# Fitting a nanobody to a BspA family leucine-rich repeat protein

A tryptophan is the bulkiest residue in a patch of loops and helix where phenylalanines and leucines mingle with acidic side chains. The patch belongs to our target, a BspA family leucine-rich repeat surface protein from an uncultured Fibrobacter species, of which we may have just one domain. The binder is a 113-residue nanobody.

Target sequence: MNFIDVSKITDMSDLFSDEDLSQFAGDISQWDVSRVADMSRMFENSQFNGDISKWNVSKVTNMWGMFSGSQFTGDLNKWKVSDGTDMEDAFMDSALEKMGKIPKWYKPKEDFFGGEYVPDYTKNMLI

Starting nanobody: QVQLQESGGGLVQPGGSLRLSCAASGTGVRLNAMGWYRQAPGKERELVASIFKKGVTGYAESVEGRFTISRDNVKNTLYLQMNSLKPEDTAMYYCRDLNTNSWGQGTQVTVSS

Co-folded model of the target and the binder:
Amino acid sequence: MNFIDVSKITDMSDLFSDEDLSQFAGDISQWDVSRVADMSRMFENSQFNGDISKWNVSKVTNMWGMFSGSQFTGDLNKWKVSDGTDMEDAFMDSALEKMGKIPKWYKPKEDFFGGEYVPDYTKNMLI
Amino acid sequence: QVQLQESGGGLVQPGGSLRLSCAASGTGVRLNAMGWYRQAPGKERELVASIFKKGVTGYAESVEGRFTISRDNVKNTLYLQMNSLKPEDTAMYYCRDLNTNSWGQGTQVTVSS
Repeated sequence: MNFIDVSKITDMSDLFSDEDLSQFAGDISQWDVSRVADMSRMFENSQFNGDISKWNVSKVTNMWGMFSGSQFTGDLNKWKVSDGTDMEDAFMDSALEKMGKIPKWYKPKEDFFGGEYVPDYTKNMLI
Repeated sequence: QVQLQESGGGLVQPGGSLRLSCAASGTGVRLNAMGWYRQAPGKERELVASIFKKGVTGYAESVEGRFTISRDNVKNTLYLQMNSLKPEDTAMYYCRDLNTNSWGQGTQVTVSS
């Protein structure tokens, strides 16, 4: 699948989620994802375990639930993730979480009282 | 099991057009990851076009701008519109469900030289 030109795609939300592509194992390691902004739930509940370690994710602003419930075990530590990226639940119930190998850049936001950022969708909730 | 049936092949003159169809049936049909492949005599089977959900499509360089992949989820049918056909497009064309790894039997496209 590597010669597929995805270089103009900005929204890859839920693209390989379990309900759509549970058995997909194509090689996408060479995809140009540098313009993608939304990767929310992209591999949610997926069995995908291909090499995506070299993807340029620097423009992604939404990684909400990206690997939630995923069987993915690859090394994502070389990814350069922007500080403002929404990454809540990105590895919840994932294989990486169960292995204790969540990437070092994973820092979900917290309430401003704790020194970590809290996502804007929670600012109207009672504290 | 997904079952795939191609149709719409035939003989055409250079510069002509054909539309291939791939009817999908059986259990697990979703059409969310589909591909068209071709195999010319004496060559390996190659991916020509693919379609994923959210408008994610891709084409081999040799067919980009001439071929268009599409699908109809009501009819469970994948299409390949082939325009500006060339003799080098002569091949057996196959559809594939990329999720289940199922193949059709193929349809012959022959572009006279």

Every structure and outcome here comes from prediction, with no affinity measured. Residues are numbered sequentially along each chain, not by an antibody scheme. Each variant is built on and compared with the baseline, the best design so far. Initially that is the starting nanobody, which cannot be placed on the target with confidence.

## 1. Arg30 to His

Binder Arg30, in CDR1, has no assignable contacts and becomes His. The variant's predicted grip on the target is about the same as before. His30 finds no consistent partner, so giving up the long cationic side chain seems to cost little. The baseline stays.

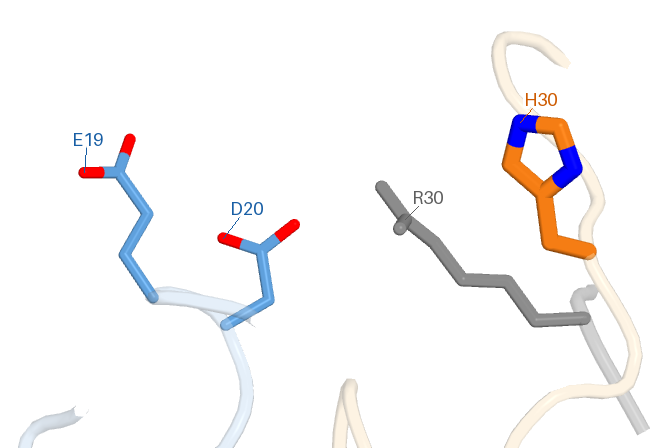
Binder Arg30 to His near target Glu19 and Asp20, with the old side chain gray, the new one orange and target residues blue. The close-ups each come from a single predicted structure, whose polar contacts are dashed; the text counts only contacts that most of the models share.

## 2. Asn32 to Gln and Phe52 to Thr

Binder Asn32 in CDR1 becomes Gln and Phe52 in CDR2 becomes Thr, neither having known partners. With this pair, the binder is expected to bind less tightly. Its placement remains uncertain, and we cannot separate the longer amide from the lost ring. Both are dropped.

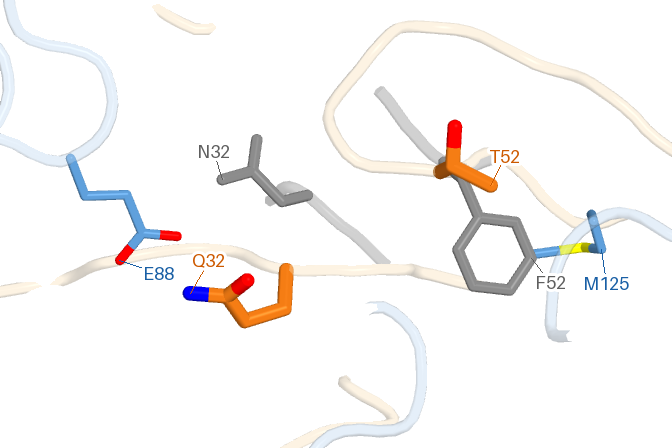
Binder Asn32 to Gln and Phe52 to Thr, with the old binder superposed on the new pose, near target Glu88 and Met125.

## 3. Phe52 to Met and Lys53 to Tyr

These CDR2 neighbors, both without established contacts, become Met and Tyr. Relative to the baseline, the pair lowers predicted affinity and is discarded. No reliable pose emerges. Met keeps position 52 hydrophobic but loses the flat ring, while Tyr removes a positive charge, and either could matter.

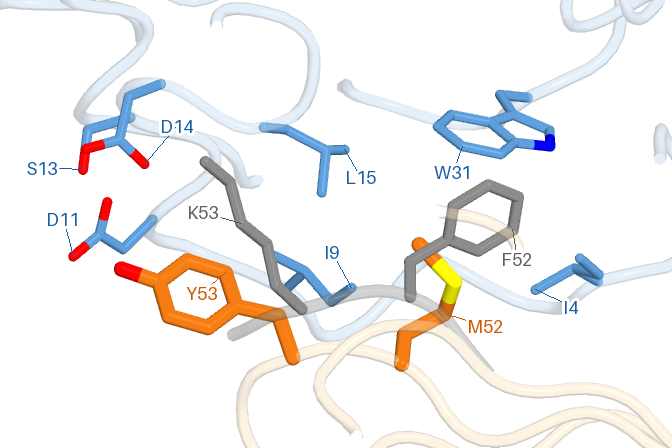
Binder Phe52 to Met and Lys53 to Tyr, with target residues including Ile4, Asp14, Leu15 and Trp31.

## 4. Phe52 to Asn

Binder Phe52, its partners unknown, alone becomes Asn. The computed effect on binding is unfavorable, so Phe stays. There is no trustworthy interface to inspect, but the single substitution suggests that a small polar amide is a poor stand-in for a large hydrophobic ring here.

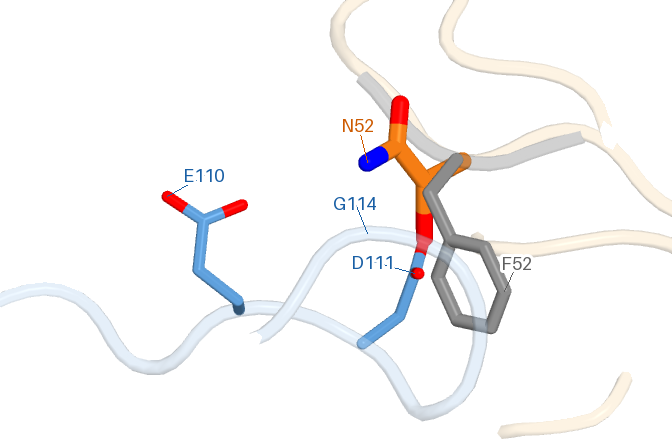
Binder Phe52 to Asn, with the old binder superposed on the new pose, near target Glu110, Asp111 and Gly114.

## 5. Gly58 to Ile

Binder Gly58 in CDR2, also without defined contacts, becomes Ile. This variant's modelled grip is looser than before, and it is set aside. Ile adds branched bulk where there was no side chain, but the pose is too uncertain to tell whether that is the trouble.

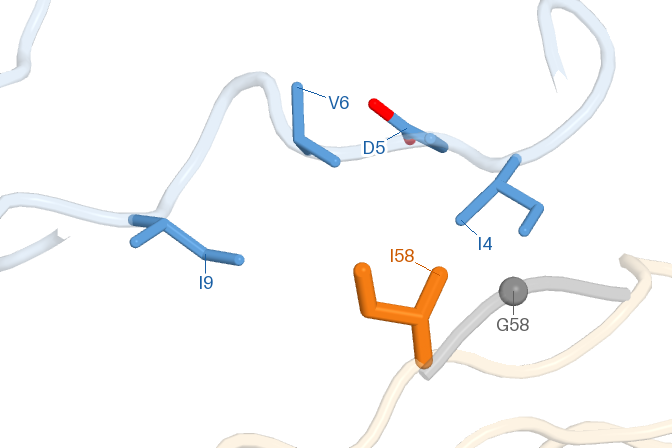
Binder Gly58 to Ile beside target Ile4, Asp5, Val6 and Ile9.

## 6. Arg30 to Ile and Tyr59 to Ser

Binder Arg30 becomes Ile and CDR2 Tyr59 becomes Ser, again with no earlier contacts to go on. With both, the binder is expected to bind about as tightly. Ile30 makes no lasting contact and Ser59 only grazes target Phe3. Neither original side chain looks essential at this stage, though their effects could cancel. The baseline is unchanged.

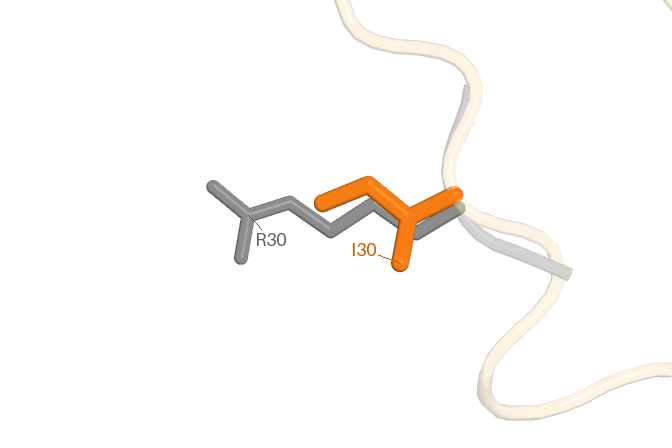
Binder Arg30 to Ile, with the old binder superposed on the new pose and no target residue close enough to draw.

## 7. Phe52 to Arg and Thr57 to Tyr

In CDR2, Phe52 becomes Arg and Thr57 becomes Tyr; neither has an identified partner. Against the baseline, the pair reduces predicted affinity and is not kept. The binder still lacks a dependable position, so contacts offer no explanation. A positive charge at 52 with a ring at 57 does not seem to replace the original arrangement.

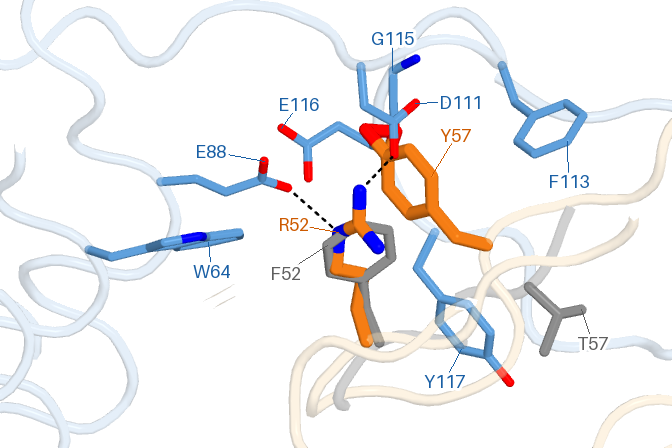
Binder Phe52 to Arg and Thr57 to Tyr, with the old binder superposed on the new pose, near target residues including Trp64, Glu88 and Phe113.

## 8. Lys53 to Ala and Gly58 to Arg

Binder Lys53 becomes Ala and Gly58 becomes Arg, both without assigned contacts. The predicted effect on binding is unfavorable, and both are dropped. The pose stays unresolved. Since net charge is preserved, the location of the charge or the shape of CDR2 may matter more than the total.

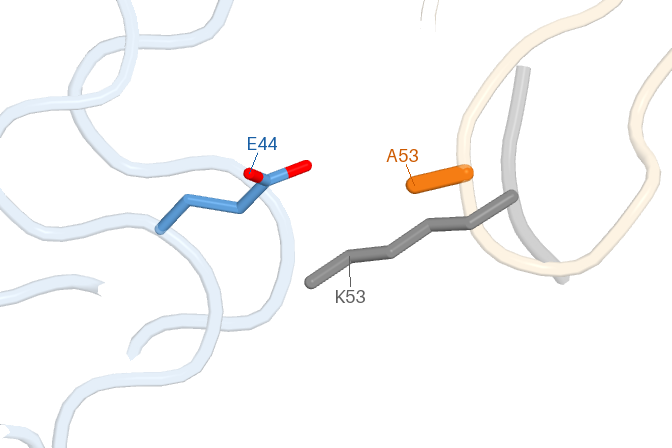
Binder Lys53 to Ala, with the old binder superposed on the new pose, near target Glu44.

## 9. Lys53 to Ile

Binder Lys53, still without known partners, alone becomes Ile. The variant's computed grip is weaker than before, so Lys stays. No credible pose appears, but this isolates position 53. On such an acidic target, a flexible side chain ending in an amine plausibly serves better than a branched hydrocarbon.

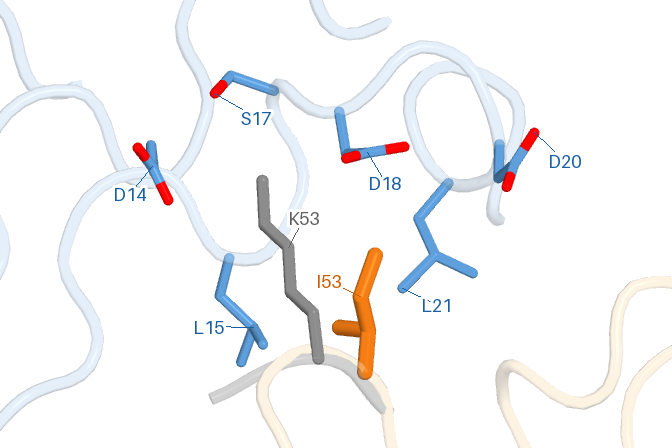
Binder Lys53 to Ile, with target residues including Asp14, Leu15, Ser17 and Asp18.

## 10. Ser50 to Ala and Phe52 to Ser

In CDR2, Ser50 becomes Ala and Phe52 becomes Ser, with no prior contacts established. With these substitutions, the binder is expected to hold less tightly, and the baseline stands. Placement is again unreliable. The result fits a need for a ring at 52, although the lost hydroxyl at 50 could contribute.

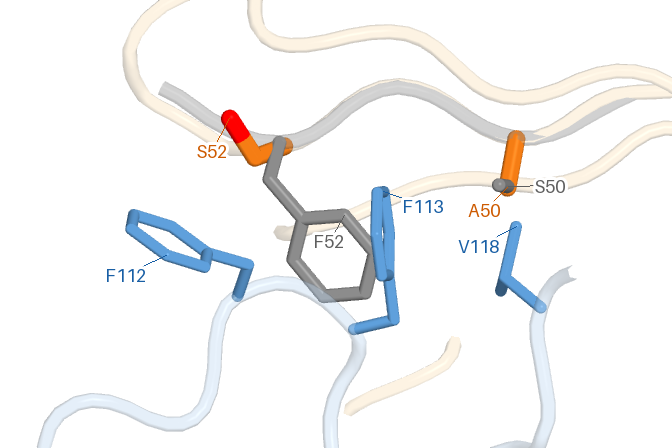
Binder Ser50 to Ala and Phe52 to Ser, with the old binder superposed on the new pose, near target Phe112, Phe113 and Val118.

## 11. Val56 to Arg and Gly58 to Ser

Binder Val56 and Gly58, CDR2 residues with undetermined partners, become Arg and Ser. Compared with the baseline, the pair lowers predicted affinity and is discarded. Both make the loop more polar, but without a firm pose we cannot say which is responsible.

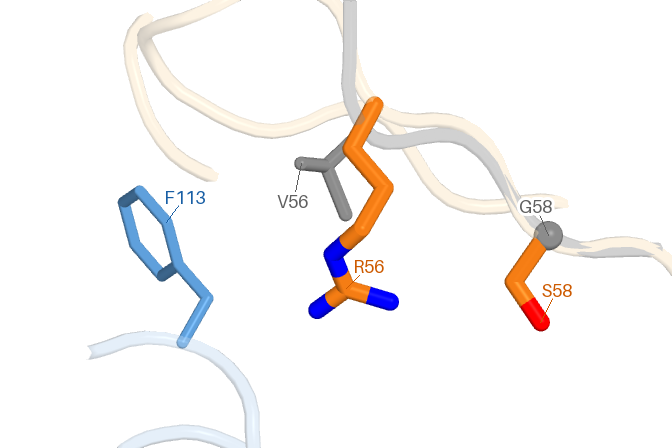
Binder Val56 to Arg and Gly58 to Ser, with the old binder superposed on the new pose, near target Phe113.

## 12. Arg30 to Lys and Phe52 to Tyr

Binder Arg30 becomes Lys and Phe52 becomes Tyr, neither having defined contacts beforehand. The computed effect on binding is favorable, and this variant becomes the baseline.

We now have a pose to read. Tyr52 rests against target Leu15, Phe16 and Trp31, a hydrophobic cluster well suited to an aromatic ring, while Lys30 just brushes target Asp18 and Glu19. Tyr52 makes the more substantial contact, but the starting design also had a ring there, and we cannot credit either substitution alone.

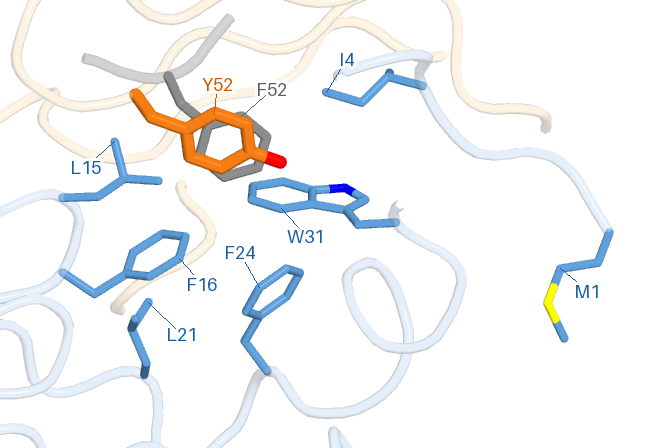
Binder Phe52 to Tyr among target residues including Leu15, Phe16, Phe24 and Trp31.

## 13. Asn32 to Thr and Tyr52 to Phe

Binder Asn32, which packs against and hydrogen-bonds to target Glu19, becomes Thr. Tyr52, on target Leu15, Phe16 and Trp31, returns to Phe. The variant's predicted grip is looser than before, so the baseline holds.

The pose shifts, with Thr32 against target Leu21 and Phe52 against target Ile4, Phe16, Phe24 and Trp31. Binder Lys30 gains a salt bridge to target Asp20, and binder Leu98 reaches target Met1. Binder Lys53 trades a hydrogen bond to the target Ser17 backbone for one to the Asp14 backbone and loses its salt bridge to target Glu19. Binder Glu46 also loses its hydrogen bond to target Asn2. Since the ring remains well packed, the lost polar links to Glu19 are a plausible cause, though unproven.

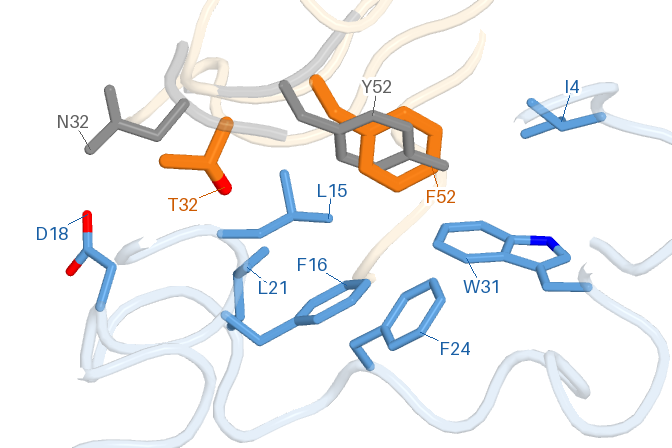
Binder Asn32 to Thr and Tyr52 to Phe, with target residues including Phe16, Leu21, Phe24 and Trp31.

## 14. Asn32 to Phe and Tyr52 to His

Binder Asn32, the partner of target Glu19, becomes Phe, and Tyr52 in the hydrophobic cluster becomes His. With this pair, the binder is expected to bind far less tightly, and both are dropped. The pose is no longer dependable. Phe cannot donate the amide's hydrogen bond to a carboxylate, and His is smaller and more polar than Tyr, so both anchors may suffer.

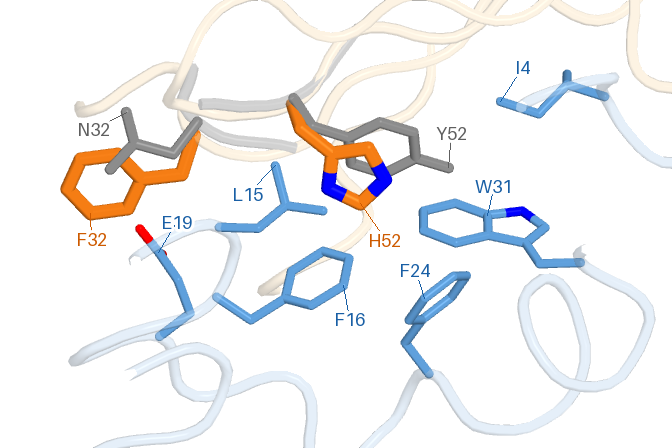
Binder Asn32 to Phe and Tyr52 to His, superposed on the earlier pose, with target residues including Leu15, Phe16, Glu19 and Trp31.

## 15. Gly58 to Pro

Binder Gly58, which only skims target Ile4 and Asp5, becomes Pro. Relative to the baseline, this raises predicted affinity, and Pro58 is carried forward.

Its ring packs against target Ile4 and Val6, although binder Val56 loses contact with target Ile9. Pro probably supplies a compact hydrophobic surface while stiffening the backbone. Hydrophobicity alone may not suffice, since Ile fared worse here, albeit on a different baseline.

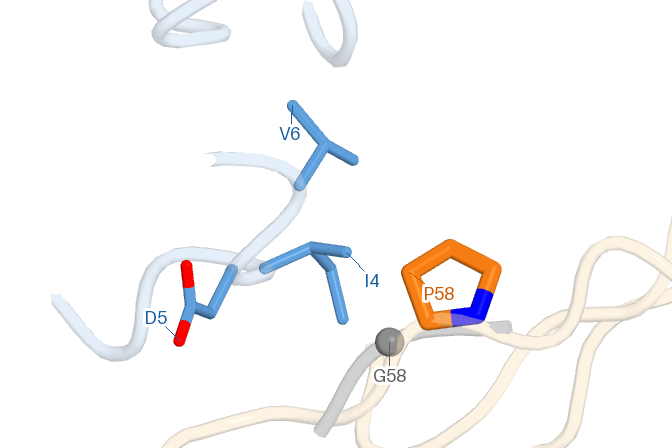
Binder Gly58 to Pro beside target Ile4, Asp5 and Val6.

## 16. Lys53 to Thr and Lys54 to Arg

Binder Lys53 hydrogen-bonds to the side chain and backbone of target Ser17 and forms a salt bridge with target Glu19. Its CDR2 neighbor Lys54 pairs with target Asp11 and hydrogen-bonds to target Ser13. They become Thr and Arg, respectively. The predicted effect on binding is strongly unfavorable, and both lysines stay.

The binder can no longer be placed reliably. Thr lacks Lys53's reach and charge, which fits the earlier result with Ile. Arg keeps the charge at 54, but its broader tip may also fit poorly.

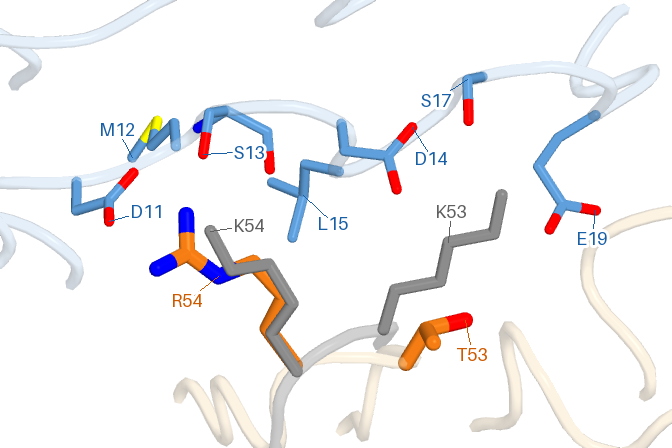
Binder Lys53 to Thr and Lys54 to Arg, superposed on the earlier pose, with target residues including Asp11, Ser13, Ser17 and Glu19.

## 17. Tyr52 to Phe and Leu98 to Met

Binder Tyr52, now touching target Leu15, Phe16, Phe24 and Trp31, becomes Phe. Leu98 in CDR3, which lies against target Phe24, becomes Met. The variant's modelled grip is tighter than before, making it the new baseline.

Phe52 keeps those partners and adds target Ile4, while Met98 stays on target Phe24. Binder Lys53 gains packing against target Leu15, and binder Asn99 a hydrogen bond to the target Leu21 backbone. Binder Tyr37 loses its hydrogen bond to target Asp27, and binder Glu46 its contact with target Asn2.

Shedding a hydroxyl and adding a flexible Met may let the hydrophobic surfaces settle together, but the contributions are inseparable. Phe52 appeared in both this variant and variant 13, so its value likely depends on the residues around it.

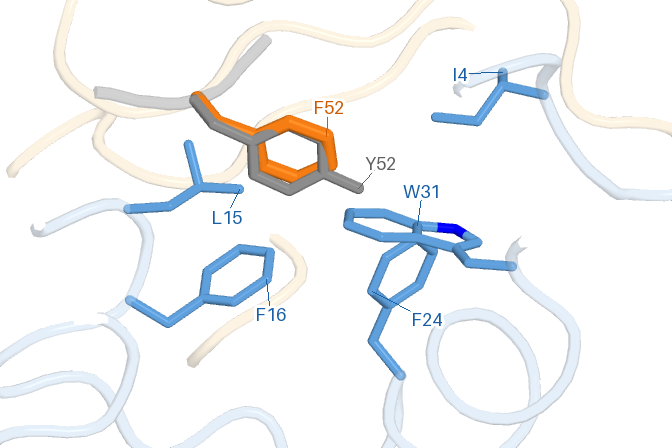
Binder Tyr52 to Phe among target Ile4, Leu15, Phe16, Phe24 and Trp31.

## What this target wants

Variant 17 is the best design overall, predicted to bind far better than the start, with a moderately confident interface. It carries Arg30 to Lys, Gly58 to Pro and Leu98 to Met, with position 52 back at Phe.

Final nanobody: QVQLQESGGGLVQPGGSLRLSCAASGTGVKLNAMGWYRQAPGKERELVASIFKKGVTPYAESVEGRFTISRDNVKNTLYLQMNSLKPEDTAMYYCRDMNTNSWGQGTQVTVSS

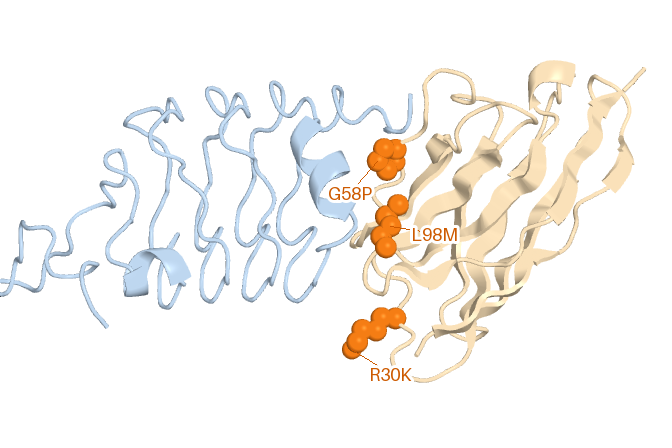
The final complex, with the target pale blue, the binder pale orange and side chains that differ from the start as orange spheres.

The predictions favor Phe or Tyr at binder position 52, seated among target Ile4, Leu15, Phe16, Phe24 and Trp31. Hydrophobic binder residues surround it: framework Leu47 on target Ile4 and Phe24, Val56 on target Leu15, Pro58 on target Ile4 and Val6, and Met98 on target Phe24. Pro58 is the only gain traced to a single substitution.

Around that core, they favor hydrogen-bond donors and well-placed lysines. Binder Lys53 engages target Ser17, Lys54 engages target Asp11 and Ser13, and Asn32 and Asn99 both hold target Glu19. Binder Tyr59 makes a backbone-to-backbone hydrogen bond with target Asp5, while binder Arg96 and Asn101 meet target Gln23. Position 30 appears more tolerant.

The predictions argue against small, strongly polar or non-aromatic residues at binder position 52, against replacing Lys53 or Asn32, and against Ile, Arg or Ser at 58. Much of that evidence comes from paired substitutions, and it is clearest for Asn at 52 and Ile at 53 or 58, each tested alone.